The starting design is an antibody Fv that sits along a mostly helical, acidic face of its target, a clostridial small acid-soluble spore protein of the alpha/beta type.

Target: MAHTHRPLLPKSERALDQLKYEVAEDLGLEEKIAREGWGNMTTREVGAIGGHMVRRLIKRAEADLAHDSQTES

Starting design: VH: EVQLVQSGAEVKKPGESLRISCKGSGYTFTDYYIEWVRQMPGKGLEWMGDISTRSGDTTYSPSFQGHVTISADKSISTAYLQWSSLKASDTAMYYCARAELGFPPYFEYWGQGTLVTVSS VL: DIVMTQTPLSLPVTPGEPASISCKSSQSLLSSSGRSNFLTWYLQKPGQSPQLLIYWASYRASGVPDRFSGSGSGTDFTLKISRVEAEDVGVYYCQNTRSSPYTFGQGTKLEIK

Backbone model:
Amino acid sequence: MAHTHRPLLPKSERALDQLKYEVAEDLGLEEKIAREGWGNMTTREVGAIGGHMVRRLIKRAEADLAHDSQTES
Amino acid sequence: EVQLVQSGAEVKKPGESLRISCKGSGYTFTDYYIEWVRQMPGKGLEWMGDISTRSGDTTYSPSFQGHVTISADKSISTAYLQWSSLKASDTAMYYCARAELGFPPYFEYWGQGTLVTVSS
Amino acid sequence: DIVMTQTPLSLPVTPGEPASISCKSSQSLLSSSGRSNFLTWYLQKPGQSPQLLIYWASYRASGVPDRFSGSGSGTDFTLKISRVEAEDVGVYYCQNTRSSPYTFGQGTKLEIK
Repeated sequence: MAHTHRPLLPKSERALDQLKYEVAEDLGLEEKIAREGWGNMTTREVGAIGGHMVRRLIKRAEADLAHDSQTES
Repeated sequence: EVQLVQSGAEVKKPGESLRISCKGSGYTFTDYYIEWVRQMPGKGLEWMGDISTRSGDTTYSPSFQGHVTISADKSISTAYLQWSSLKASDTAMYYCARAELGFPPYFEYWGQGTLVTVSS
Repeated sequence: DIVMTQTPLSLPVTPGEPASISCKSSQSLLSSSGRSNFLTWYLQKPGQSPQLLIYWASYRASGVPDRFSGSGSGTDFTLKISRVEAEDVGVYYCQNTRSSPYTFGQGTKLEIK
């Protein structure tokens, strides 16, 4: 059984696609995406998704740095 | 009209190389992954791997890693599946399909299939 | 690898009657929020390429009649056909699309008896 508490940065385009979908889902856009795809998103929706993706990537990078510092000690 | 048109049937001998193709039309090729699916005679579907036509990034099923190469040439809207050395067990129907970039996949359009027969 | 198990493997039906196909996954197909299920259904009619029926457990693809419906969550999924028609014969496949490799079930052959 593997259990790590730290998030990992996405390493593939598929992993980034998964993150993008998860962000859109958290913003309540999953029904719109399922029926219409990405092509009918408003500028505001695109911006919100992008901003939340950046925040998640930064949080994952911060967790990775904290984990690396802890394991070095 | 969205179409995925695959290259014609192939009859080959073990040890020979082969590249089959899947040409997309009627849509923006670089907005989609191209997926490859094998169906052995009388058997079910097996996902082999895919390529992002935007970046060239590939993902392979562990069962096919190292046995096939997936590539694409976006200037002619074409994806490829190739073997450097065919085996008799590669005898199968091979389908391409597309899945939209940016979310977990489902394969909405499929090619007509390419029958590959490998026999001595 | 996520193993997808379909039951039954063979499904003879009388036209006009309902049909139901089960698909079970060895791991959850839920999104991290638990609101989406990445399970997809296809039909392969005799001599044809597969065609999309249902994506993400319950969304019908364009052009798919409403007699087809998908349900289920997590590891247990069902495809239902409310009234089977002769054109529905073929092999039905479920597919994990939660994570690579995107494995298929073994298939369920639906045929008219």

Heavy-chain residues carry the prefix HC, light-chain residues LC, and unprefixed residues are the target's; numbering is sequential along each chain. CDR-H1 and CDR-H2 engage E13, R14 and D17, while CDR-H3 lies against Y21, I33 and W38. CDR-L1 hydrogen-bonds around E25, and CDR-L2 covers A34. All structures and binding outcomes here are computational estimates, not measurements.

## Mutant 1

LC R35->Y, LC S36->W and LC Y55->F are predicted to be severely damaging. They remove the salt bridge to E30 and the hydroxyls that bond to Y21, E25 and the A34 backbone. Losing these polar groups may be the cause, but the mutant cannot be placed reliably.

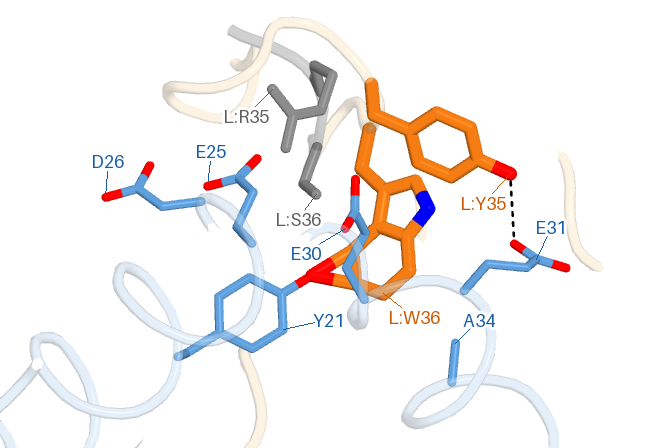
LC S36->W and LC R35->Y near Y21, E25 and E30, with old side chains gray, new ones orange and target residues blue. Each close-up shows one of several predicted models, with close polar atoms joined by dashes; the text counts only contacts that most of the models share.

## Mutant 2

HC F103->R, LC R35->N and LC S36->Y score below the working design. A charge replaces the ring against I33 and W38, and CDR-L1 gives up its positive partner for E30. The pose is too uncertain to show new contacts.

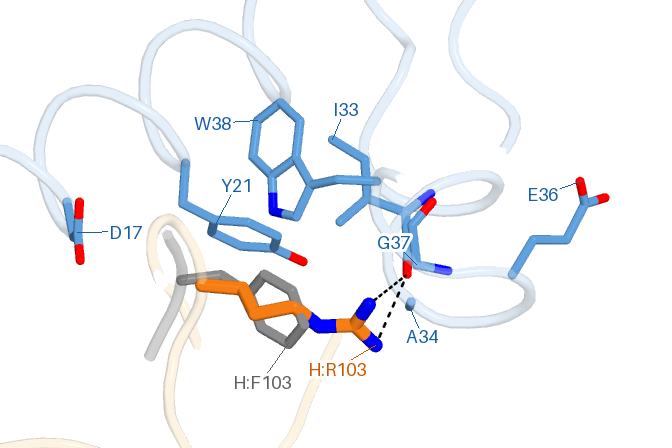
HC F103->R near Y21, I33 and W38.

## Mutant 3

With LC S31->K and LC S33->R, predicted binding is weaker. Both serines hydrogen-bond to E25. Positive charge looks sensible beside a glutamate, but long side chains may not fit here; no dependable pose emerges to check this.

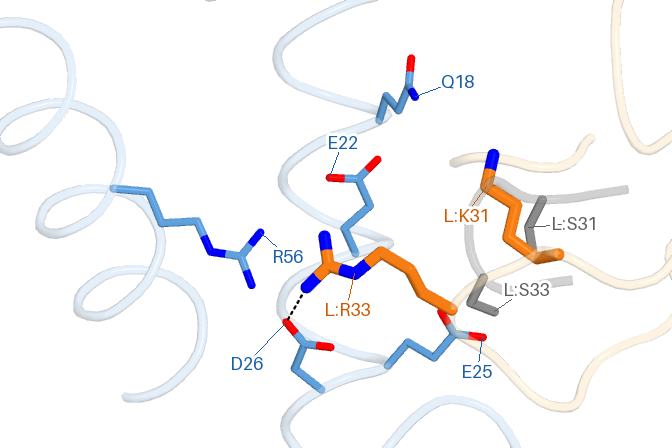
LC S33->R and LC S31->K near E22, E25 and D26.

## Mutant 4

HC P104->Q with LC Y59->L is predicted to be deleterious. The glutamine gives up proline's packing on Y21 and only grazes Q18. The leucine keeps A34 but loses E31 and target R35, so both positions cover less of the target.

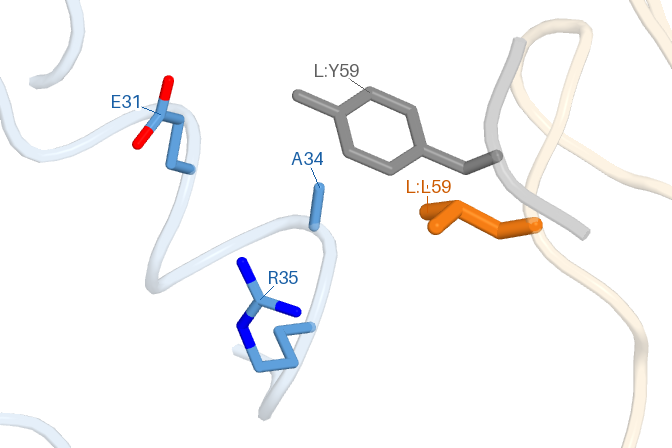
LC Y59->L beside target E31, A34 and R35.

## Mutant 5

With HC R54->H, HC F103->W and LC Y59->H, the modelled interface deteriorates. Tryptophan adds packing on Y21, but HC H54 loses the E13 salt bridge, and LC H59 holds E31 without packing on A34 or target R35. These losses may outweigh the gain.

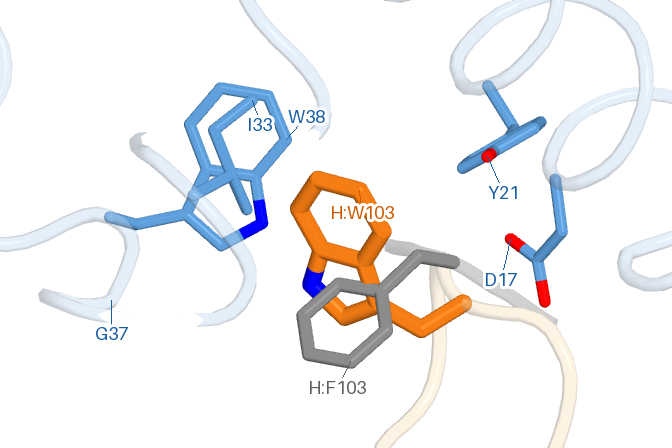
HC F103->W among Y21, I33 and W38.

## Mutant 6

HC R54->G with HC S55->T is predicted to be neutral. Threonine preserves serine's hydrogen bond to E13, while glycine abandons the salt bridge to it. That bridge seems dispensable, which casts suspicion on the other changes in mutant 5.

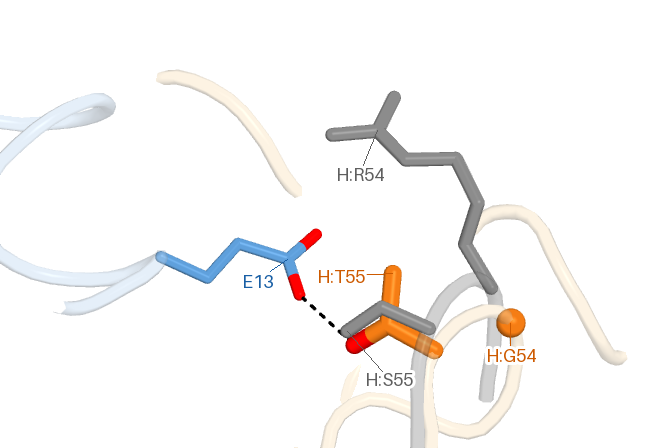
HC S55->T and HC R54->G beside E13.

## Mutant 7

HC Y33->Q and HC F103->E weaken predicted binding. They remove rings that pack on R14 and D17 and on I33 and W38, respectively. A carboxylate probably suits that greasy patch poorly, although the mutant's placement is unresolved.

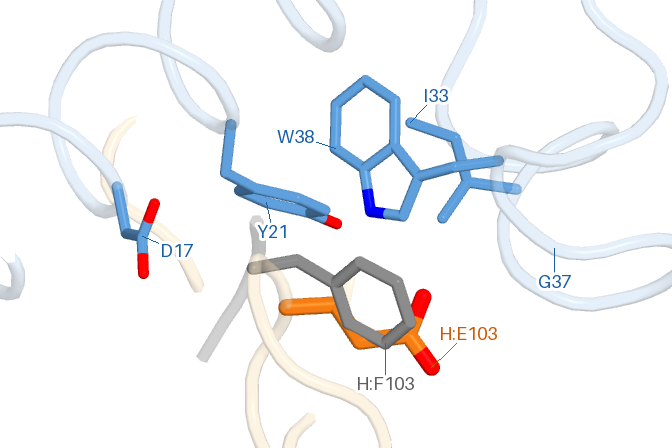
HC F103->E near D17, I33 and W38.

## Mutant 8

HC G102->I, LC R35->F and LC Y102->D score far below the working design. The original residues bond to D17 and W38, to E25 and E30, and to R14, respectively. With separate sites disturbed and no trustworthy pose, the blame cannot be divided.

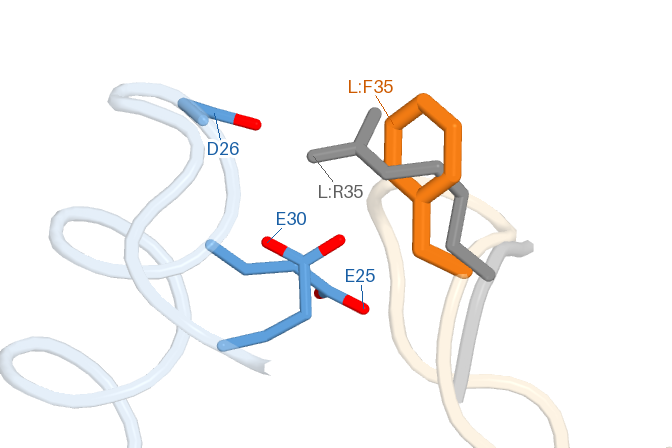
LC R35->F near E25, D26 and E30.

## Mutant 9

HC G102->S with LC W56->R is predicted to be tolerated, without gain. Serine trades glycine's backbone bonds to D17 and W38 for packing on W38. Arginine loses I33 but still packs on Y21 and A34, and hydrogen-bonds to Y21 and the E30 backbone, plausibly compensating for the missing ring.

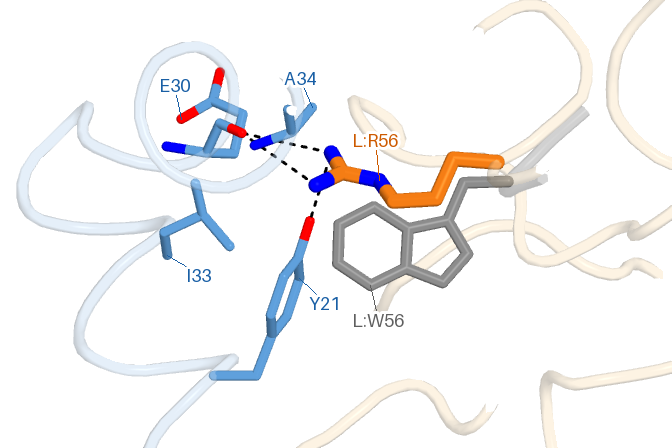
LC W56->R among Y21, E30, I33 and A34.

## Mutant 10

With HC S52->L, LC F38->W and LC Y102->T, predicted binding is much weaker. Leucine cannot replace the hydrogen bond to E13, tryptophan may crowd Y21, and threonine is probably too short to reach R14. Without a settled pose, this remains conjecture.

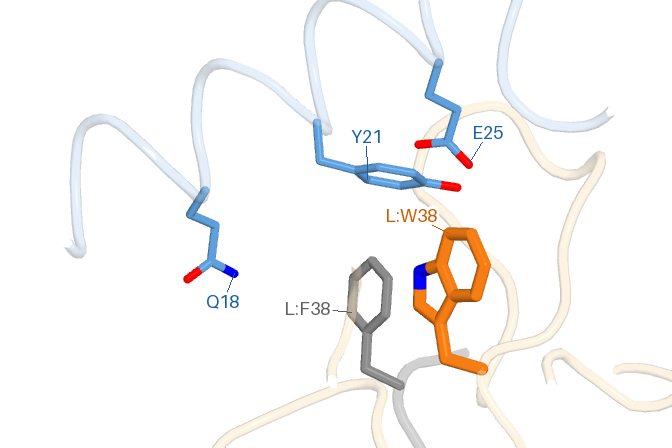
LC F38->W near Q18, Y21 and E25.

## Mutant 11

HC L101->N with HC F103->Y is predicted to be beneficial. The ring moves from I33 and W38 onto D17, Q18 and Y21, a more polar surface that may suit tyrosine. Position 101 makes only glancing contact before and after. The gain comes despite losing the HC G102 backbone bonds and the HC E35 salt bridge to R14. Neither change is isolated, and both enter the working design.

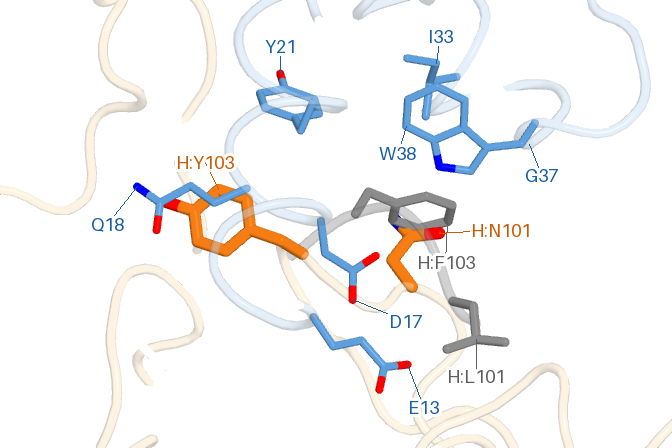
HC F103->Y and HC L101->N among D17, Q18, Y21 and W38.

## Mutant 12

HC D50->T, HC G102->L and LC S36->K score below the new working design. Leucine adds packing on D17, and lysine swaps a hydrogen bond to Y21 for a salt bridge to E31. Threonine, however, gives up the salt bridge to R14, a plausible source of the decline.

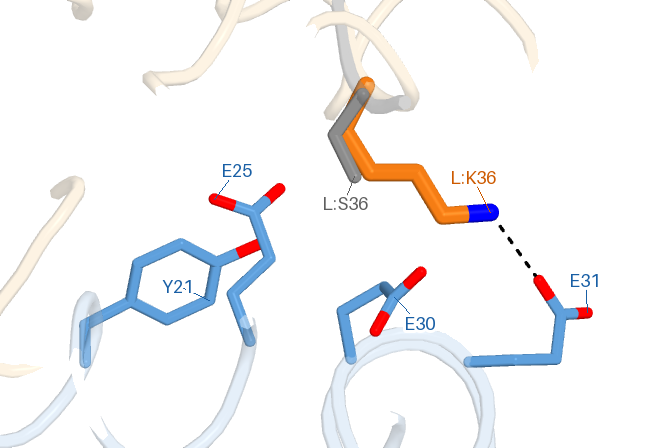
LC S36->K near Y21, E30 and E31.

## Mutant 13

HC S55->T with LC R35->K leaves predicted binding about level. Threonine again holds E13. Lysine keeps the bond to the E25 backbone and packs on E25 and E30, apparently making up for arginine's salt bridge. Neither change is retained.

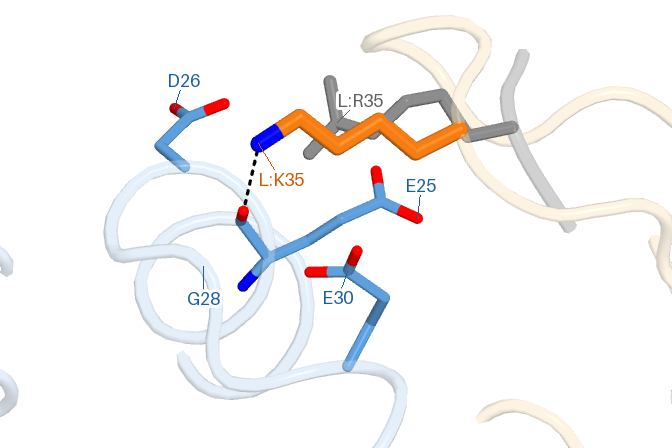
LC R35->K beside E25 and E30.

## Mutant 14

With HC D50->N and LC R35->I, the modelled interface deteriorates sharply. Asparagine is close to aspartate in shape but, lacking charge, hardly engages R14. Isoleucine packs on E25 and E30 yet loses both the backbone bond and the salt bridge. Shape without charge seems insufficient at one or both sites.

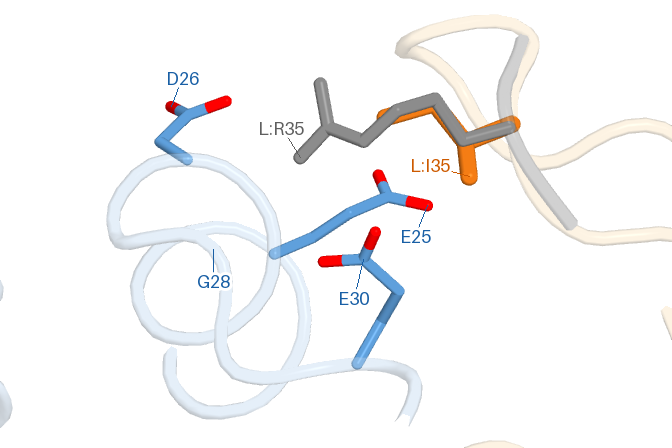
LC R35->I beside E25 and E30.

## Mutant 15

HC G102->R, LC S33->G and LC R35->K are predicted to be advantageous. Where glycine only brushed D17, arginine forms salt bridges to E13 and D17. LC G33 sheds its side-chain contacts with E25 but keeps the backbone bond, and the lysine sits as in mutant 13. The arginine is the likeliest contributor, though it is not tested alone. All three changes carry forward.

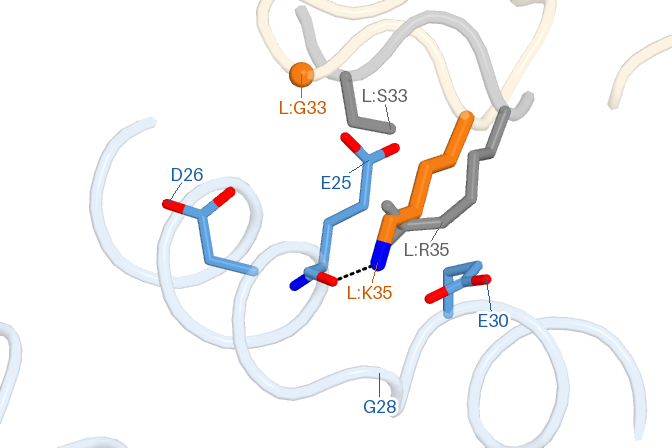
LC R35->K and LC S33->G near E25, D26 and E30.

## Mutant 16

HC T58->I, HC Y103->S and LC S31->E are predicted to be strongly deleterious. Position 58 loses only a marginal contact with R14. Serine bonds to Q18 but no longer covers Y21, and glutamate replaces a hydrogen bond to E25 with likely repulsion from E22 and E25. HC D57 also lets go of R14.

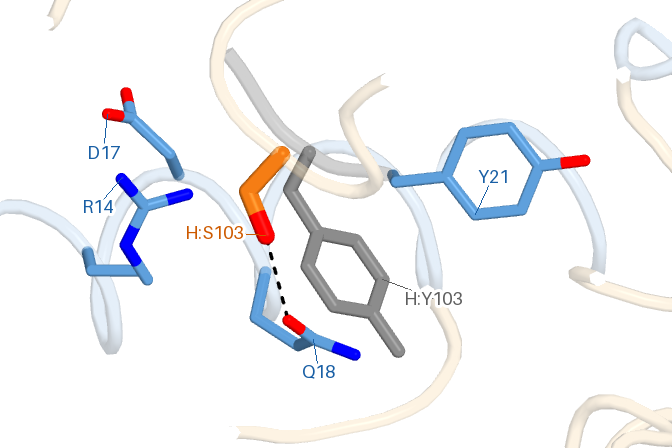
HC Y103->S near D17, Q18 and Y21.

## Mutant 17

LC S31->V, LC S36->Y and LC Y59->W score far below the working design. Tryptophan preserves packing on A34 and target R35. Valine cannot bond to E25, and tyrosine exchanges serine's bonds to Y21 and E25 for packing on E30, E31 and A34. The lost serine bonds probably matter, though HC D57 again releases R14.

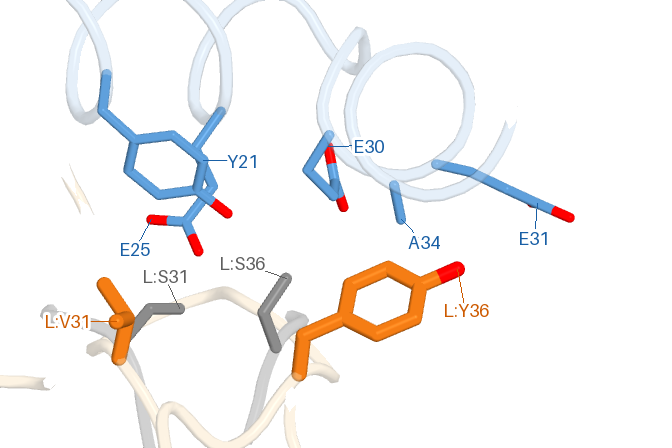
LC S36->Y and LC S31->V near Y21, E25 and E30.

## The resulting design

Mutant 15 is the best overall, carrying HC L101->N, HC G102->R, HC F103->Y, LC S33->G and LC R35->K. It scores far above the start, with a moderately confident predicted interface.

Final design: VH: EVQLVQSGAEVKKPGESLRISCKGSGYTFTDYYIEWVRQMPGKGLEWMGDISTRSGDTTYSPSFQGHVTISADKSISTAYLQWSSLKASDTAMYYCARAENRYPPYFEYWGQGTLVTVSS VL: DIVMTQTPLSLPVTPGEPASISCKSSQSLLSSGGKSNFLTWYLQKPGQSPQLLIYWASYRASGVPDRFSGSGSGTDFTLKISRVEAEDVGVYYCQNTRSSPYTFGQGTKLEIK

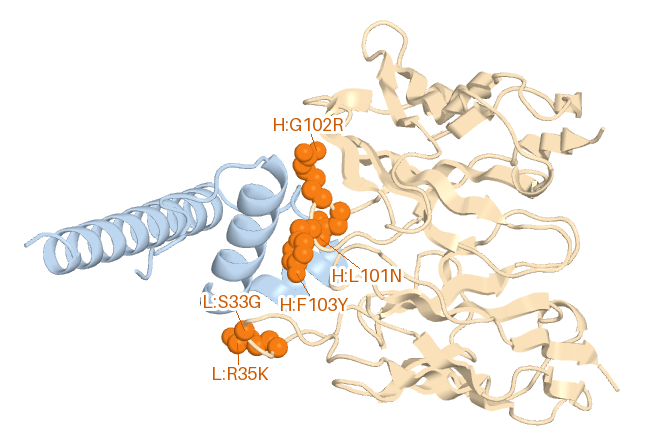
The whole final complex, with the target pale blue, the binder pale orange and the changed side chains as orange spheres.

The predictions favor matching charges at specific sites: aspartate at HC 50 and HC 57 for R14, arginine at HC 102 for E13 and D17, and lysine or arginine at LC 35 by E25 and E30. They favor small hydroxyl side chains at HC 52 and HC 55 for E13, and serines at LC 31 and LC 36 for E25, while LC 33 can work through its backbone.

Around these, the preferred design keeps tyrosine at HC 33 against R14 and D17, and surrounds Y21 with HC Y103, HC P104, LC F38 and LC W56. LC Y55 and LC Y59 cover A34. HC 54 appears forgiving, and LC 56 can take arginine.

Since changes are always tested together, the cautions are inferences: avoid neutralizing HC D50, putting bulky or acidic side chains in place of the CDR-L1 serines, making LC 35 hydrophobic, or removing the ring at HC 103.